User: The target is the UPF0342 protein EQG49_10970 from Periweissella: MVNIYDTANQLERDLRETDEYKALEEAFGTMKADQESYLVFKEFQNAQIEIQQLMSQGQAPDETKMKEWQEIAAKIEKYPLVQALMAHEQAMDVMMRDINAIVTKPMADLYKN

The starting design is an antibody Fv: VH: QVQLQESGPGLVKPSETLSLTCTVSGFNIRHAFIHWVRQAPGKGLEWLGVIFDFGFTLYNTPFTSRLTISVDTSKNQFSLKLSSVTAADTAVYYCARGPIDAGFHWGQGTLVTVSS VL: EIVLTQSPDFQSVTPKEKVTITCRASQSIGTDLHWYQQKPDQSPKLLIKHASTLHSGIPSRFSGSGSGTDFTLTINSLEAEDAATYYCQQTAGSRTTFGQGTKLEIK

Modelled complex:
């Protein structure tokens, strides 16, 4: 009898062993140890969450908010540890998108027609 | 080093959709702002729009009904689609990253001619 | 929308003379104004950032001044290679805009 939750838990363990995840974990630890970098990262992360919440509600940020976002994004150019972390996040996004496509395929196949 | 390169067909027929790709390198696109700007022959620079974080866009008002800007982060590519083109849409199209500390960092530009 | 109006539209000048180009904003933009040089068949090249800061690699004969609504690009002792079209750009708002351009020709 197949237990899909055992398989999902094994996937979680295997993800932790990928080169992509290990590189991300190391970059995060290095960035977090630098207080200025960590604060800038949190500022960016908070702005990103706010924009996502507005978009999920069918709203757009006003021009003042958009300018604030542009300035936060420009600030990151001065923090190489944040930039390095974000490059590794991009690699993980690619992997997670591929995994999601695999996991969702049964439902996609059923509704294709 | 930051690089941006526009590509696409040089000729588009009236009423069809103009499609361009901007391929980027040398920076992390997760926090990048990519603008599209065009310049008709002998004319000035016209800002079309910007795309940022997770694909949120802002378009110049005259283009809101015809323009779509998008991103594919796995390919480091940004796309522009302009529908229902006329001869007035003939221009050099630039993608640009900015603002970073100061103005834009520009691509090389690609000429698109709208003609029968 | 922030409108930038440049003056003059066109100027023909003698080499080694001083050239002044102005840019007026329809509302205050602080110092978030940048100057570009564009030669035929080329993308714009950044000259001056934040109204007055010379971009790396740009000759010192170029300078910029102003804040708020009135800005000036100055070229001291014009060279033949400075024949180009010059644009101002504002980045104070989320919707960037450009001046209409000033074309310089060298006699």

How does it sit on the target?

Advisor: Every statement about binding here rests on a computed assessment of a modelled structure, with nothing measured. Numbering is sequential along each chain.

The heavy chain does most of the work on a largely helical site. Heavy H31, F33, F52 and F56 cover a mostly nonpolar surface that includes target F44, I51, M66 and W69. Salt bridges join heavy R30 to target E89 and D93, heavy R97 to target E77, and light R95 to target E63.

User: What does heavy F33→W do in the first trial?

Advisor: Heavy F33 rests against target W69, Q70 and A73. The change is predicted to leave binding about the same. Tryptophan trades target A73 for M66, and heavy R30 loses its bridge to target E89. The larger ring seems to fit without advantage, so the start remains the working design.

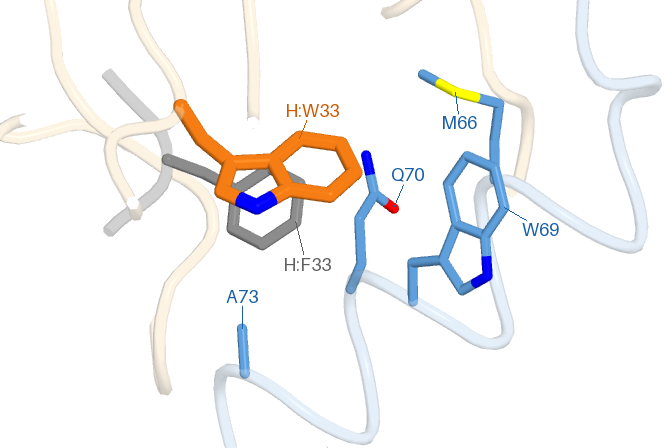
Heavy F33→W, old side chain gray and new orange, with target M66, W69, Q70 and A73 in blue. Dashes in these pictures mark polar contacts in a single prediction; the text goes by what most predictions agree on, which may be fewer bonds.

User: What about heavy F52→L / light R95→K?

Advisor: Heavy F52 touches target I51 and W69, while light R95 pairs with target E63. Together the changes are predicted to weaken binding and are dropped. The variant cannot be placed reliably. Losing the aromatic ring may matter, but neither change is isolated.

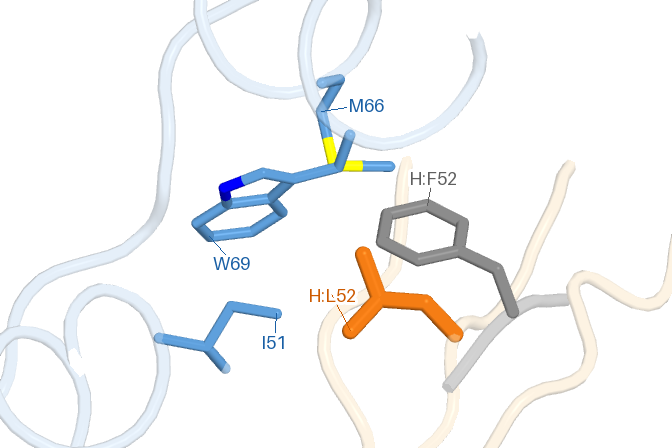
Heavy F52→L with target I51, M66 and W69.

User: And heavy F54→T / light R95→K?

Advisor: Heavy F54 lies against target Q48, and light R95 bridges to target E63. This pair is also predicted to weaken binding and is set aside, again without a dependable pose. The shared lysine could explain both results, as could the loss of each ring.

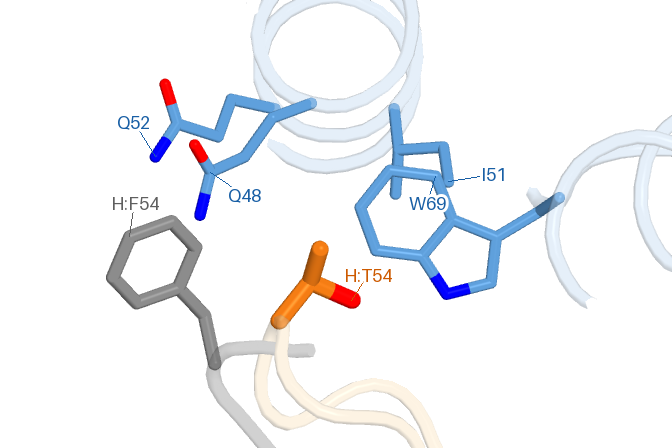
Heavy F54→T, overlaid on the earlier design's pose, with target Q48, I51, Q52 and W69.

User: How does heavy R30→H fare?

Advisor: The arginine touches target M86 and Q90 and bridges to E89 and D93. Predicted binding hardly moves, so arginine stays. Histidine only grazes target Q90 and D93, suggesting that those salt bridges add little.

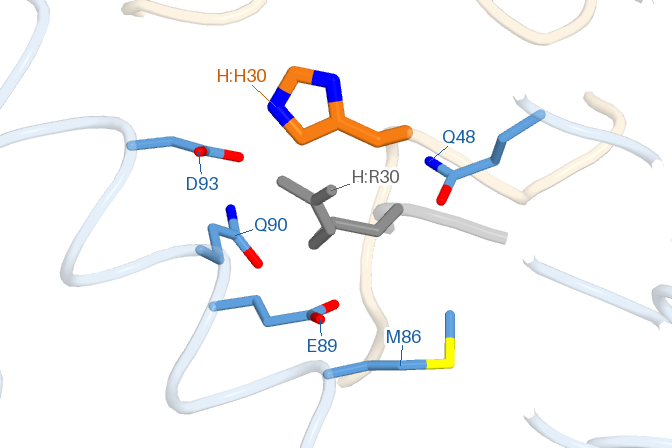
Heavy R30→H with target M86, E89, Q90 and D93.

User: What happens with heavy D53→M / light G93→S?

Advisor: Heavy D53 hydrogen-bonds to target Q48, and light G93 just brushes target K67. The pair is predicted to strengthen binding and enters the working design. Methionine nestles against target F44, I51 and W69, serine hydrogen-bonds to target E63, and heavy F54 now reaches target F44. A nonpolar side chain probably suits this greasy patch better than a charged one, though either change could supply the gain.

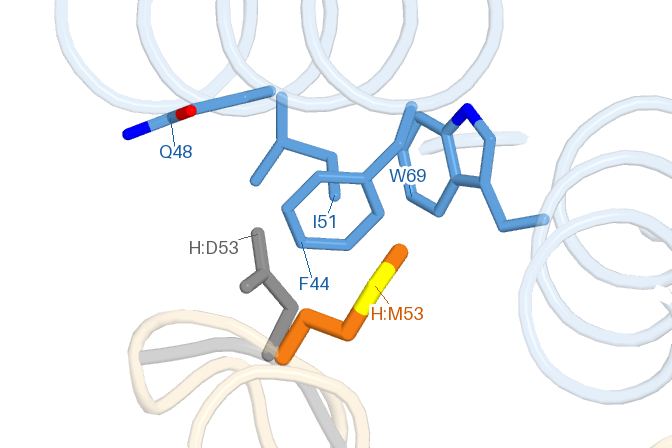
Heavy D53→M with target F44, Q48, I51 and W69.

User: And heavy F33→H / heavy F56→M?

Advisor: In the working design, heavy F33 meets target W69, Q70 and A73, and heavy F56 meets target P61. Binding is predicted to weaken, so both phenylalanines stay. Histidine loses target A73, while methionine spreads over target I51, L54, M55, P61 and W69. The more polar histidine may be costly, but the trial cannot separate the two changes.

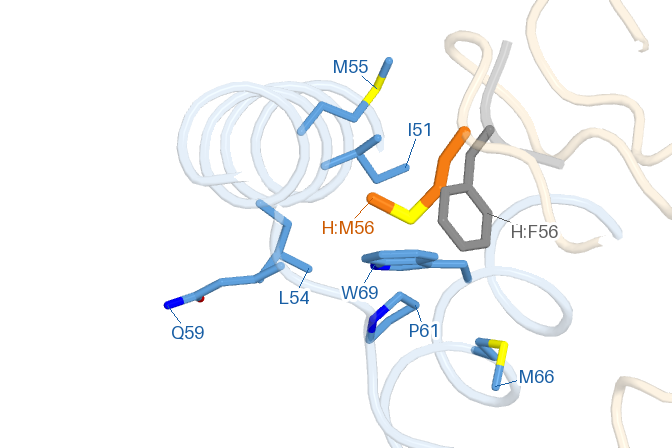
Heavy F56→M with target I51, L54, M55, P61 and W69.

User: What about heavy H31→L / light R95→P?

Advisor: Heavy H31 sits among target F44, A73, I76 and M86 and hydrogen-bonds to E77. Light R95 now has no stable partner. Predicted binding is essentially unchanged, and neither change is kept. Leucine preserves the nonpolar contacts, which may matter more than the hydrogen bond, and proline likewise finds no lasting contact.

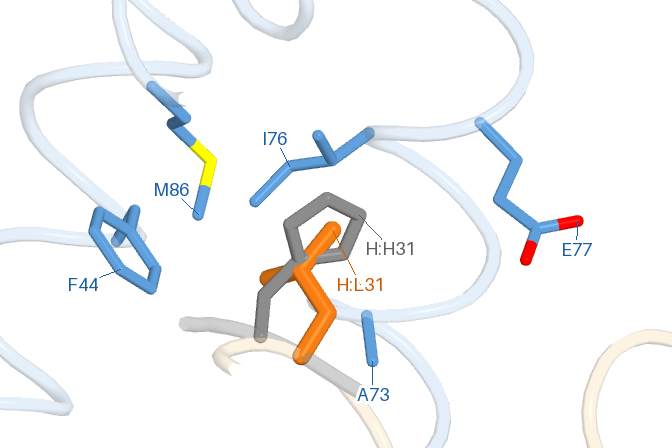
Heavy H31→L with target F44, A73, I76, E77 and M86.

User: What does heavy N28→R do?

Advisor: The asparagine touches target M86 and hydrogen-bonds to its backbone. The prediction is about level, so the working design stands. Arginine bridges to target E89 and D93, but heavy H31 loses target A73, I76 and E77, perhaps cancelling the benefit.

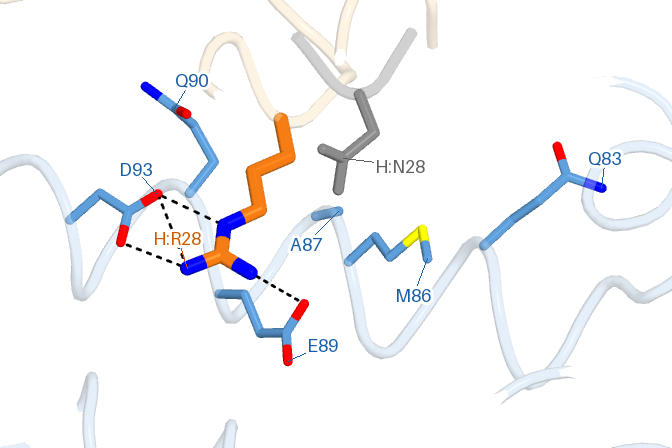
Heavy N28→R with target M86, E89, Q90 and D93.

User: And heavy F54→W?

Advisor: Heavy F54 contacts target F44, Q48 and I51. Tryptophan is predicted to make little difference and is not adopted. Of those partners it retains only Q48, so its extra bulk apparently goes unused.

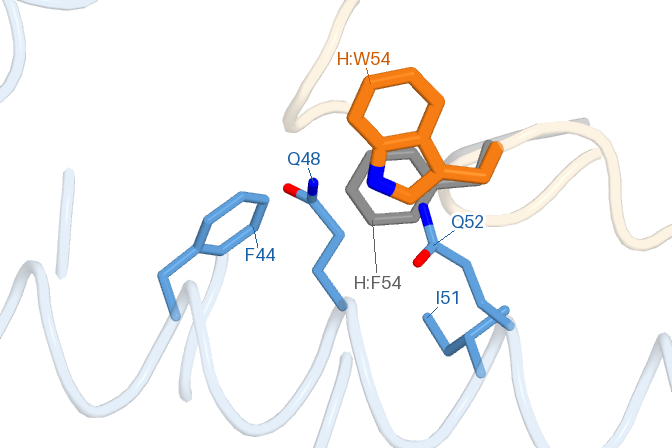
Heavy F54→W with target F44, Q48, I51 and Q52.

User: How about heavy N28→D / heavy R97→Q?

Advisor: Heavy N28 holds the backbone of target M86, and heavy R97 pairs with target E77. The combination is predicted to weaken binding and is discarded. Aspartate scarcely reaches target M86, and glutamine makes no consistent contact. The lost salt bridge is a plausible cause, though added negative charge near an acidic stretch of the target could contribute.

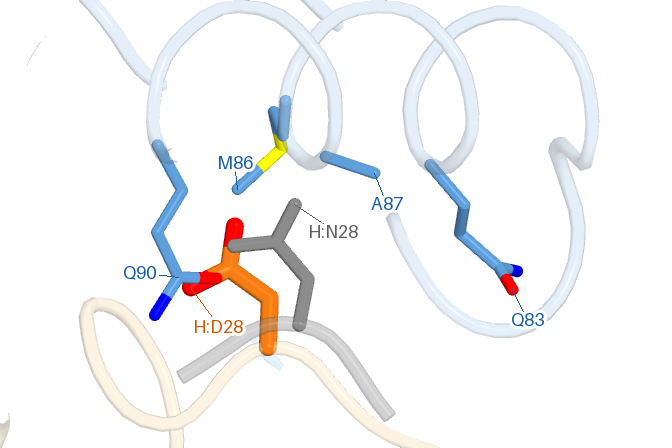
Heavy N28→D with target Q83, M86, A87 and Q90.

User: And heavy N28→R / heavy L58→V?

Advisor: Heavy N28 lies against target M86, and heavy L58 against target M66. Computed binding stays much the same, and neither change carries forward. This time arginine touches target M86 and A87 without forming salt bridges, while the shorter valine almost loses target M66. Both positions appear fairly tolerant.

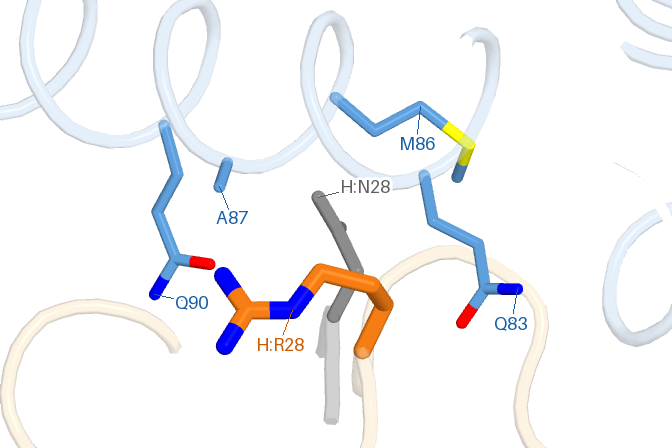
Heavy N28→R with target Q83, M86, A87 and Q90.

User: What does heavy R97→N do alone?

Advisor: The arginine supplies the salt bridge to target E77. Replacing it is predicted to weaken binding, so it stays. Asparagine has no steady partner, and heavy H31 also loses its hydrogen bond to target E77. Together with the glutamine trial, this suggests a need for a long, positive side chain here.

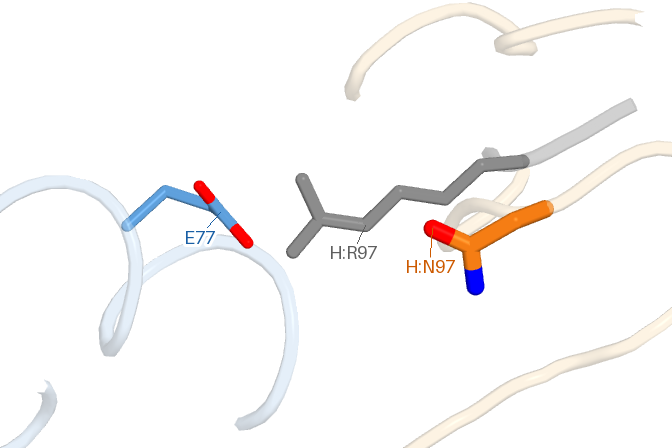
Heavy R97→N with target E77.

User: What about heavy H31→K?

Advisor: The histidine contacts target F44, A73, I76, M86 and E77. Lysine is predicted to weaken binding and is left out. No trustworthy pose shows why, but since leucine is tolerated, a full charge may be unwelcome in this largely nonpolar pocket.

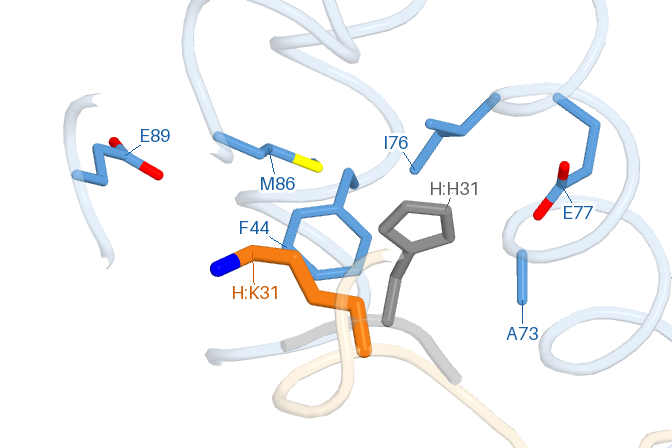
Heavy H31→K with target F44, A73, I76, E77 and M86.

User: And heavy P99→L?

Advisor: The proline rests on target Q70. This change is predicted to strengthen binding and joins the working design. Leucine itself makes no stable target contact, but heavy I100 shifts from target E77 to Q70, heavy F54 gains target A47, and heavy T73 hydrogen-bonds to target D93. Some other contacts lapse. Removing the rigid proline may let the loop settle differently.

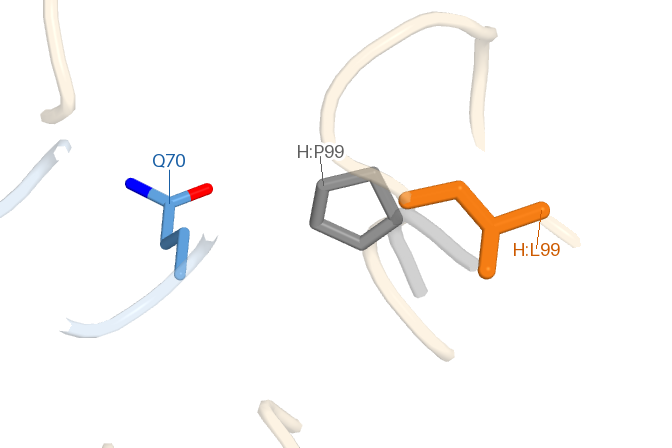
Heavy P99→L with target Q70.

User: What does light T91→Q do?

Advisor: Light T91 hydrogen-bonds through its backbone to target K67. Glutamine is predicted to strengthen binding and is kept. The same backbone bond persists and heavy F33 loses target W69, so the contacts do not explain the gain.

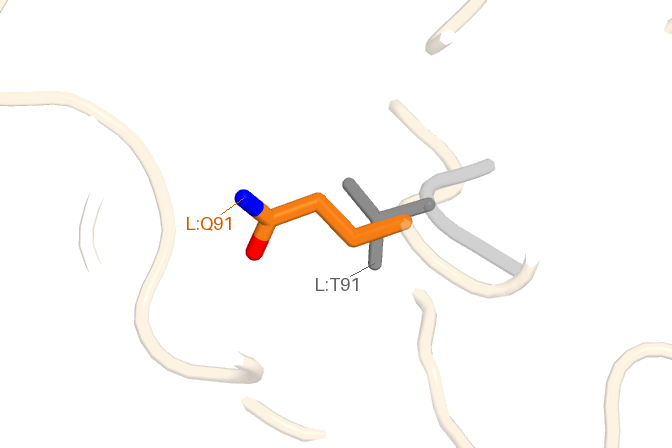
Light T91→Q, with no target residue close enough to draw.

User: Which design comes out best overall?

Advisor: It carries heavy D53→M / heavy P99→L / light G93→S / light T91→Q: VH: QVQLQESGPGLVKPSETLSLTCTVSGFNIRHAFIHWVRQAPGKGLEWLGVIFMFGFTLYNTPFTSRLTISVDTSKNQFSLKLSSVTAADTAVYYCARGLIDAGFHWGQGTLVTVSS VL: EIVLTQSPDFQSVTPKEKVTITCRASQSIGTDLHWYQQKPDQSPKLLIKHASTLHSGIPSRFSGSGSGTDFTLTINSLEAEDAATYYCQQQASSRTTFGQGTKLEIK

Its predicted binding is far better than the start's, with moderate confidence in the modelled interface.

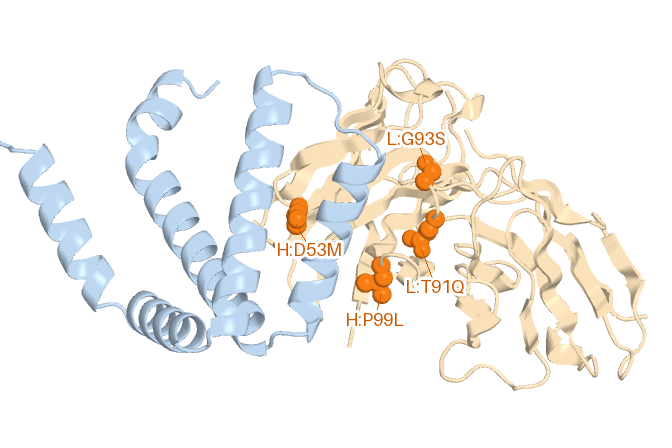
The final complex, target pale blue and binder pale orange, with side chains that differ from the start as orange spheres.

User: What does this target want from a binder?

Advisor: The predictions favor nonpolar cover around target F44, I51, M66 and W69, using methionine at heavy 53 and aromatic rings at heavy 33, 52, 54 and 56. Much of that evidence comes from paired changes, and tryptophan at heavy 33 or 54 brings no clear benefit. Heavy 31 accepts histidine or leucine, while heavy 97 does best with arginine facing target E77.

They also favor leucine over proline at heavy 99, glutamine at light 91 and, alongside heavy M53, serine at light 93. Avoid lysine at heavy 31, neutral amides at heavy 97, and stripping the aromatic rings. Extra salt bridges to target E89 and D93 are expected to offer little.